Q: The target is a DUF2889 domain-containing protein from Carboxydocella: MAEFSRTMQADFKKISSEVIQAELSICDRYHDIRLLLFIGLPDYEITRVEASFHRTPSPYCPLIETKLKQLVGVRVARGLNRTLNQLFSGSEGCINMKNLLAAFLPLVINTHLVSGASSEEEALETVARELAGTCVGYPPRPSD

The starting design is a 64-residue minibinder: FIEELTRRQVAAALRALGYNLASEPIIEVRGTKDDDGVFSLRVIVHLEFAPDTDPFLGIPRPDQ

The predicted pose of the binder on its target:
């Protein structure tokens, strides 16, 4: 029997030839937080971050928003998890933002590469190559 | 195929978070194209936490 449930969601859409929009959310008993990120192509640079705090367990969300704005200029690339850990160190609401971003933000690469691929096989190989070392599901290749 | 790859990627990322879950995460992935041919990717994760879980962090509560 579960005591608490949580829904985490990500929606990625290529809104122009050079921008992918990411809408991320975390919703549970104590949280209803939505992030809107714009990621520039082809280097996957975060160019804009907006946050909406519809429900939080604490009135001190401004600290989280300040850290979120520091994402501007960060690239979704090798080293992302280290950057997220550095920005969101601490146990307050920051770990939830780190978890949301770490779980979903790399999927912007999946969205971009699938949009440009001519076949499913090409998309799969490209995603595996480009994501190597960026998350647990894609460890660094031994010969790299 | 891309939806299954994405599901595995998300599942691995979730395992790295250390959540104290009562059941396996439910991960829904949907790739669609709209009328303009624009590809969109949606991922929805439903998590059920075990009773001895910190409701803010999602990890086992230190029982003190």
């Amino acid at each position: 029997m579960a005591e608490f449930s949580r829904t985490m969601q990500a929606d990625f859409k290529k809104i122009s030839s050079e921008v992918i929009q990411a809408e991320l959310s975390i919703c549970d008993r104590y949280h209803d937080i939505r992030l809107l990120l714009f990621i520039g192509l082809p280097d996957y640079e975060i160019t804009r971050v907006e946050a909406s705090f519809h429900r939080t367990p604490s009135p001190y969300c401004p600290l989280i928003e300040t850290k979120l704005k520091q994402l501007v200029g960060v690239r979704v690339a090798r080293g992302l998890n280290r950057t997220l850990n550095q920005l969101f160190s601490g146990s307050e609401g920051c770990i939830n933002m780190k978890n949301l971003l770490a779980a979903f933000l790399p999927l912007v690469i999946n969205t971009h590469l699938v949009s440009g691929a001519s076949s499913e096989e090409e998309a799969l190989e490209t995603v595996a190559r480009e994501l190597a070392g960026t998350c647990v599901g894609y460890p660094p290749r031994p010969s790299d | 195929f891309i939806e299954e790859l994405t599901r595995r990627q998300v599942a691995a990322a979730l395992r790295a978070l250390g959540y104290n879950l009562a059941s396996e995460p439910i991960i829904e992935v949907r790739g669609t194209k709209d009328d303009d041919g624009v590809f969109s990717l949606r991922v929805i994760v439903h998590l059920e936490f075990a009773p001895d879980t910190d409701p803010f962090l999602g990890i086992p509560r230190p029982d003190q």

How does it sit on the target?

A: The binder's second strand pairs, backbone to backbone, with the target strand running from Phe4 to Phe12. Its first helix lies against the target's helices, including Phe104, Leu107 and Leu124, and a later loop reaches target Tyr30 and Ile95. All structures and effects on binding here are computational judgments of a modelled interface, not measurements.

Q: What does H46D do in the first round?

A: Computed binding stays about level, so the starting design remains the current lead. Binder His46, on the second strand, only grazes target Arg6 and Thr7. Aspartate forms a hydrogen bond to Thr7, with no evident benefit.

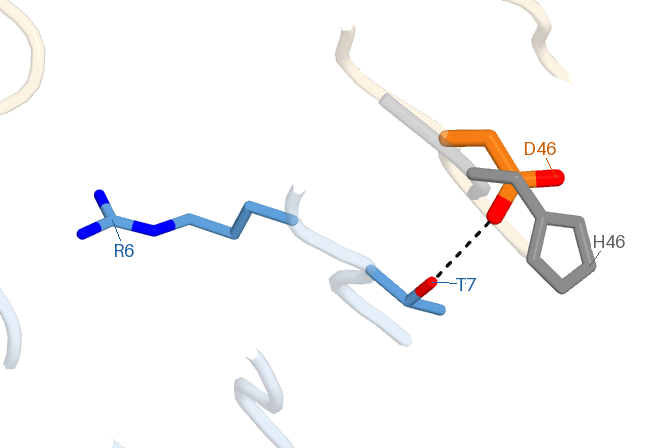
H46D beside target Arg6 and Thr7, with the old side chain gray, the new one orange and target residues blue. The close-ups each come from a single predicted structure, whose polar contacts are dashed; the text follows the consensus of the predictions, so the two can differ.

Q: And A16M/V45A?

A: The prediction hardly moves, and neither is kept. Binder position 16, in the helix, has no lasting target contact either way. On the strand, Ala45 keeps the backbone bond to target Met8 but loses valine's packing on Met8 and Phe104, a loss this pair tolerates.

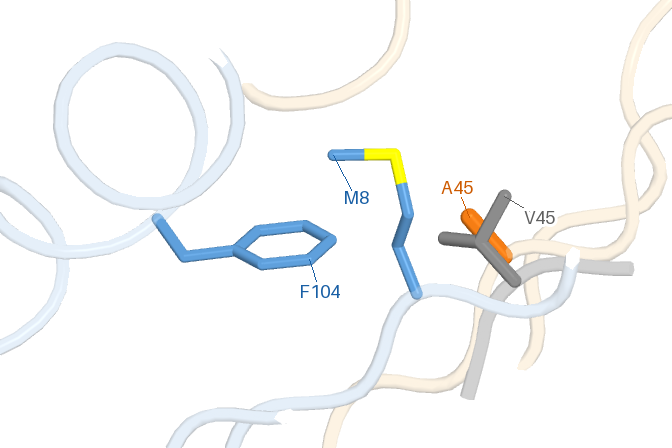
V45A with target Met8 and Phe104.

Q: How does Q9W/Y19T fare?

A: It is predicted to impair binding and is dropped. In the binder's helix, tryptophan trades Gln9's hydrogen bond to target Asn110 for packing on Pro106 and Leu131. In the following loop, threonine loses Tyr19's hydrogen bonds to target Arg6 and Asn99. The new packing may not repay the polar losses, though either change could be responsible.

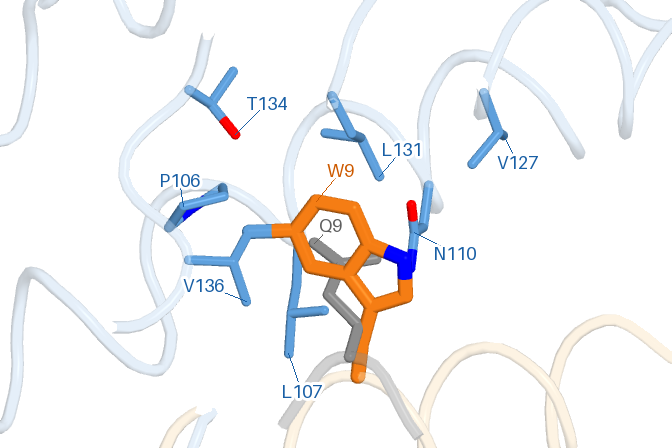
Q9W among target residues including Pro106, Asn110 and Leu131.

Q: What about K33R/E48D?

A: It comes out ahead in the prediction and becomes the current lead. On the binder's first strand, Lys33 has no stable contact, whereas arginine hydrogen-bonds to the backbone of target Val114. Binder Glu48 rests against target Ala2, while the shorter aspartate just brushes Phe4 and Ser5. Arginine's bond is a plausible cause, but the changes are not tested separately.

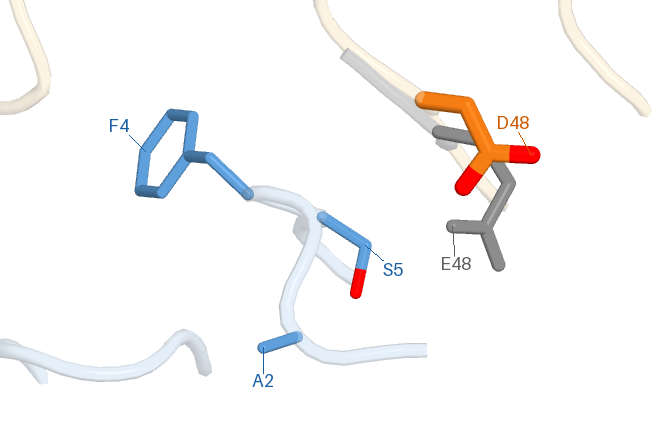
E48D with target Ala2, Phe4 and Ser5.

Q: What does L47Q do to that design?

A: Computed binding goes down, so Leu47 stays. Glutamine preserves the strand's backbone bond to target Arg6 but loses leucine's packing on it, and binder Tyr19 loses its Arg6 hydrogen bond. Leucine may better suit the nonpolar stem of that arginine.

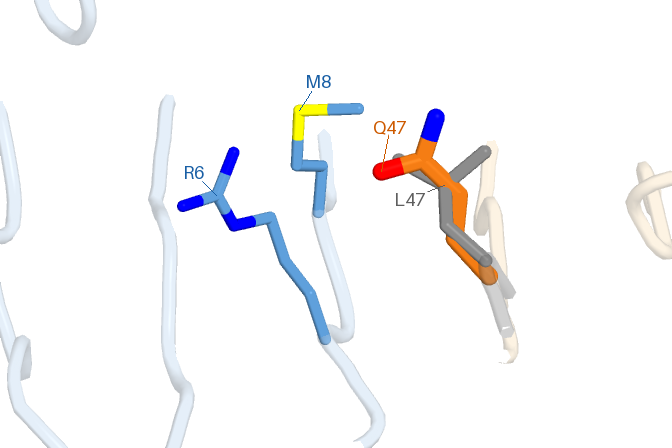
L47Q with target Arg6 and Met8.

Q: And H46Q?

A: Predicted binding is essentially unchanged, and His46 stays. Glutamine turns a glancing contact with target Thr7 into a hydrogen bond and packing, while binder Leu57 slips off target Ile95. As with aspartate, bonding to Thr7 brings no net gain.

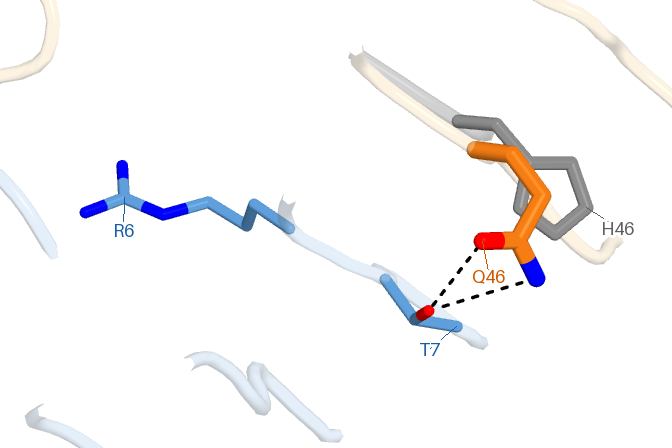
H46Q with target Arg6 and Thr7.

Q: What happens with L17V?

A: It comes out about even in the prediction and is not kept. Valine, like leucine, rests against target Asn99 from the helix. Binder Tyr19 loses its hydrogen bonds to target Arg6 and Asn99, suggesting that those bonds are dispensable here.

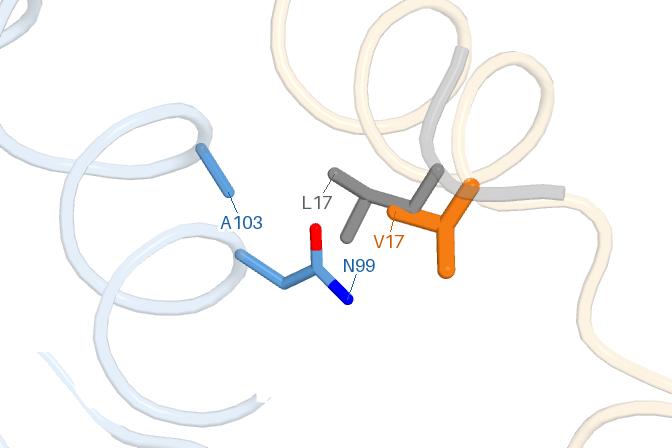
L17V with target Asn99 and Ala103.

Q: How about L5A?

A: It is predicted to improve binding and joins the current lead. Binder Leu5 lies against target Val127 and Leu131, whereas alanine only skims Leu124 and Tyr138. Binder Gln9 gains packing on target Cys135, and binder Leu41 meets target Leu107 as binder Thr6 and Gln9 leave it. Removing leucine may let the helix settle differently.

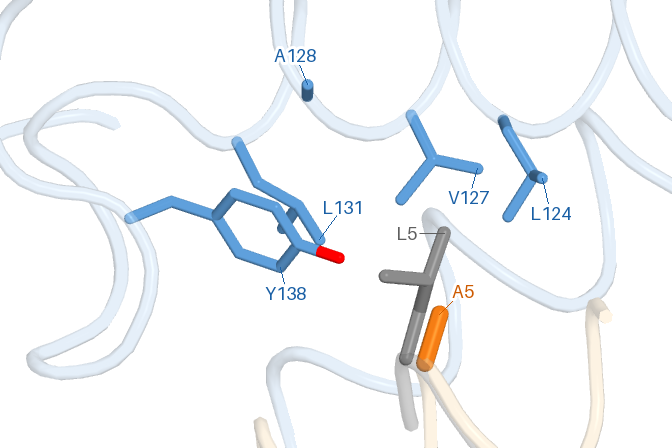
L5A among target residues including Leu124, Val127, Leu131 and Tyr138.

Q: What comes of V38L/L41K?

A: Computed binding goes down sharply, and the pair is dropped. Binder position 38 only grazes target Lys14 with either residue. Lys41 keeps the strand's backbone bond to target Phe12 but loses leucine's packing on Leu107. A charge beside that hydrophobic surface is the likelier cause, although it is not tested alone.

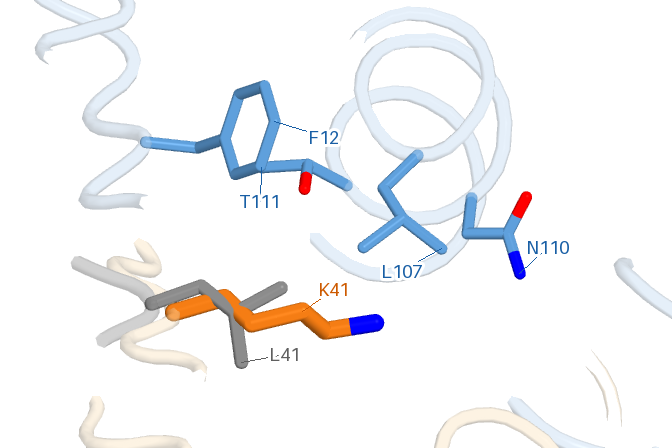
L41K with target Phe12, Leu107, Asn110 and Thr111.

Q: And V10E/R61H?

A: It comes out behind in the prediction and is set aside. In the helix, binder Val10 contacts target Leu107, and glutamate brings a charge against both Leu107 and Phe104. In the binder's tail, histidine loses Arg61's salt bridge to target Glu3. Either could account for the decline.

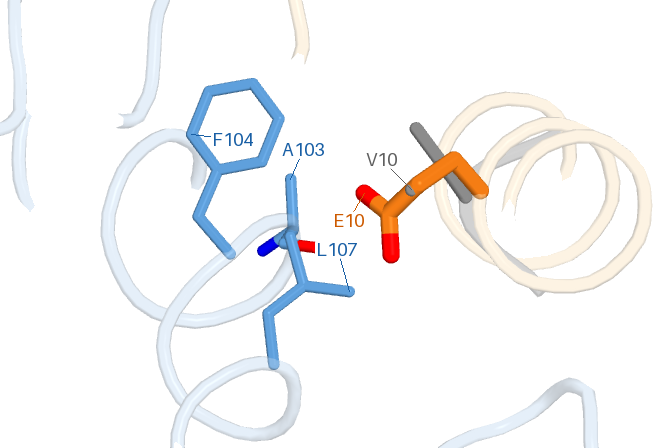
V10E with target Ala103, Phe104 and Leu107.

Q: What does L17M do?

A: It is predicted to impair binding, so Leu17 stays. Methionine keeps the contact with target Asn99 and adds Ala103, but binder Leu41 comes off target Leu107. Since valine is tolerated here, the longer chain may be nudging the helix into a less favorable position.

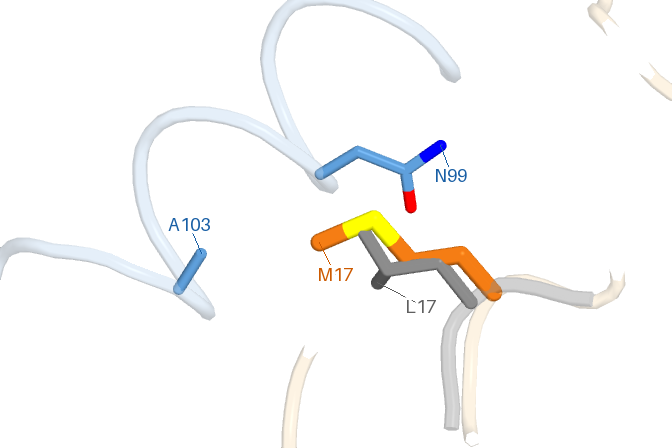
L17M with target Asn99 and Ala103.

Q: How does A16R fare?

A: Computed binding holds steady, and the current lead stands. Binder Ala16 now sits against target Val136, while arginine only brushes Cys135, Val136 and Gly137. This helix position seems peripheral enough to accept a long side chain.

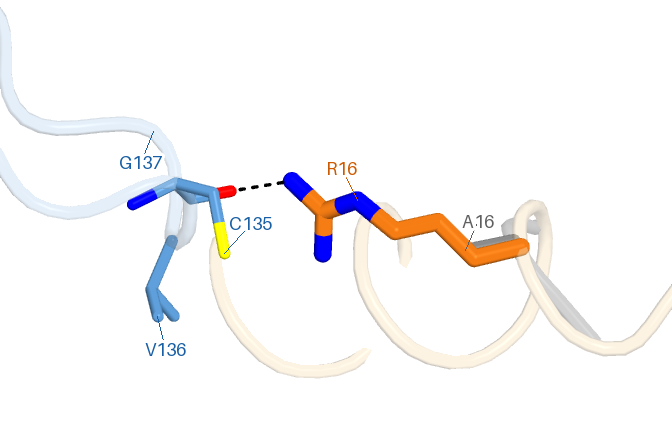
A16R with target Cys135, Val136 and Gly137.

Q: What about V45T?

A: Computed binding goes down, so Val45 stays. Threonine keeps the strand pairing and the contact with target Phe104, but swaps packing on target Met8 for an extra hydrogen bond to its backbone. Alanine is tolerated alongside A16M, so the trouble is probably a hydroxyl in a nonpolar spot more than lost packing.

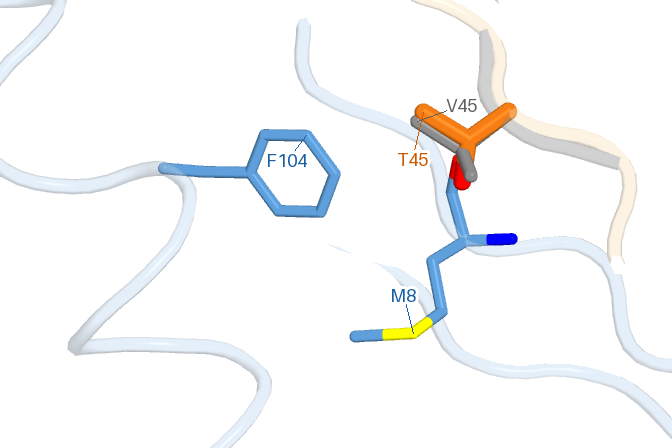
V45T with target Met8 and Phe104.

Q: And A5S?

A: The prediction is about level, and Ala5 stays. Serine converts alanine's light touch on target Tyr138 into a hydrogen bond, which may only repay the cost of taking those groups out of water.

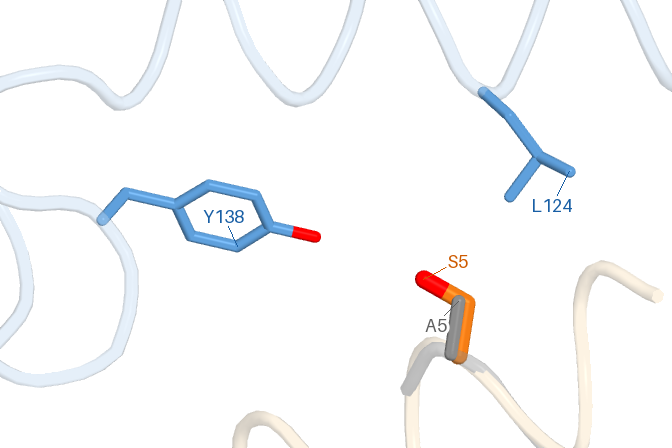
A5S with target Leu124 and Tyr138.

Q: What happens with R33H/D54V?

A: It comes out behind in the prediction and is dropped. Histidine loses binder Arg33's bond to the backbone of target Val114. In the binder's loop, valine loses Asp54's faint contact with target Phe4, and neighboring Pro55 leaves Phe4 too. This fits a useful role for Arg33, again without isolating it.

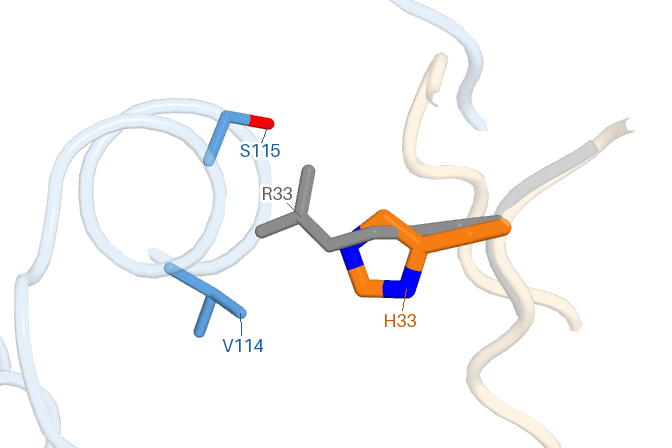
R33H with target Val114 and Ser115.

Q: How about A5R/P51L?

A: Predicted binding is much the same, and neither is kept. Binder Arg5 reaches target Val127, and Leu51 in the loop leans on target Glu3, where alanine and proline make only light contacts. Some packing elsewhere is lost. With arginine tolerated in this pair, size alone may not explain leucine's disadvantage at position 5.

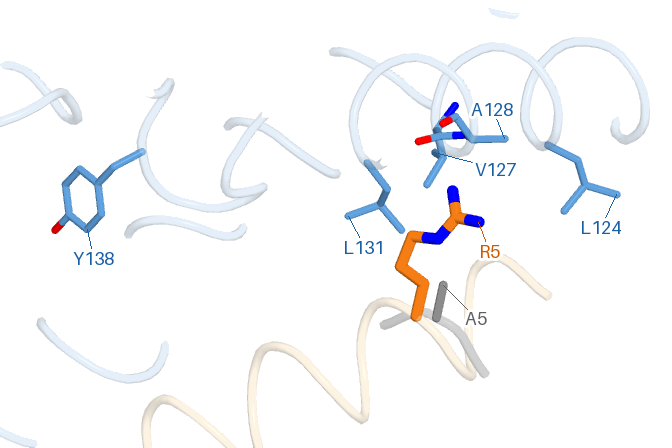
A5R among target residues including Leu124, Val127 and Tyr138.

Q: What does F1M do?

A: Computed binding goes up, making this the current lead. At the binder's N-terminus, methionine keeps phenylalanine's backbone hydrogen bond and packing with target Glu120 but gives up Leu124. The contacts do not explain the gain.

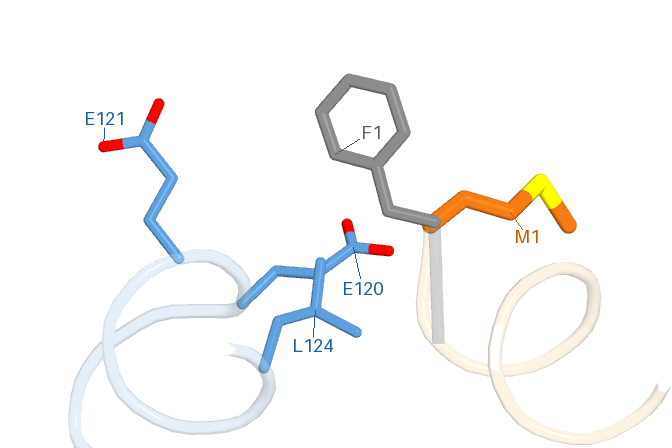
F1M with target Glu120, Glu121 and Leu124.

Q: And A13L?

A: It comes out about even in the prediction, so Ala13 stays. Alanine scarcely reaches target Ala102 and Ala103 from the helix, while leucine nestles against Ala103 and Pro106. Binder Ile2 loses packing on target Glu120, and the added bulk yields no net advantage.

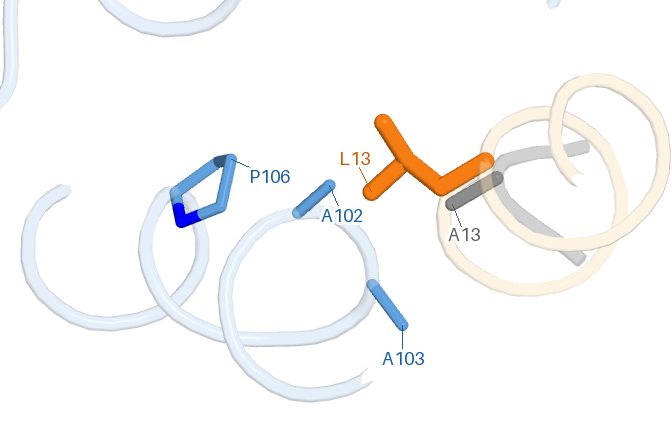
A13L with target Ala102, Ala103 and Pro106.

Q: Which design is best overall?

A: The one carrying F1M/L5A/K33R/E48D, which comes out far ahead of the start in the prediction and has a confidently modelled interface: MIEEATRRQVAAALRALGYNLASEPIIEVRGTRDDDGVFSLRVIVHLDFAPDTDPFLGIPRPDQ

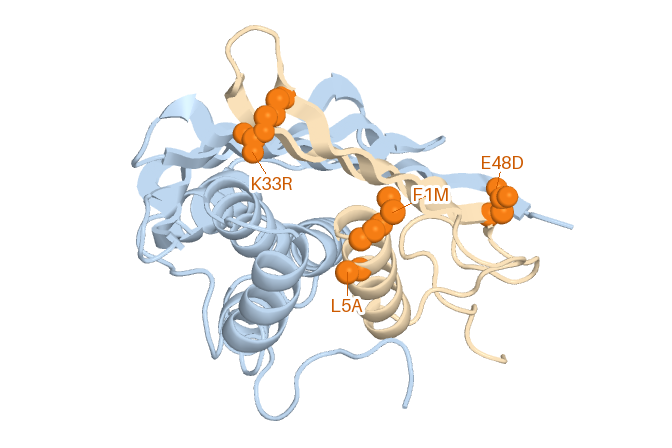
The final complex, with the target pale blue, the binder pale orange and side chains that differ from the start as orange spheres.

Q: What does this target want from a binder?

A: The predictions favor a strand that pairs with the target's through binder positions 39, 41, 43, 45, 47 and 49. Nonpolar side chains suit it: Leu41, Val43 and Val45 cover the patch formed by target Met8, Phe104 and Leu107, and binder Leu47 lies along target Arg6. Beyond the strand, binder Pro55 and Phe56 rest on target Tyr30, though neither is varied.

In the binder's helix, they favor Gln9 bonding to target Asn110, nonpolar Val10, leucine or valine over methionine at 17, and alanine or serine over leucine at 5. Methionine is preferred to phenylalanine at 1, and Arg33 and Asp48 are favored together.

They disfavor polar replacements at binder positions 45 and 47 and, judging from paired changes, charges at 10 and 41. Extra hydrogen bonds from positions 5 and 46, or more bulk at 13, leave predicted binding about where it is.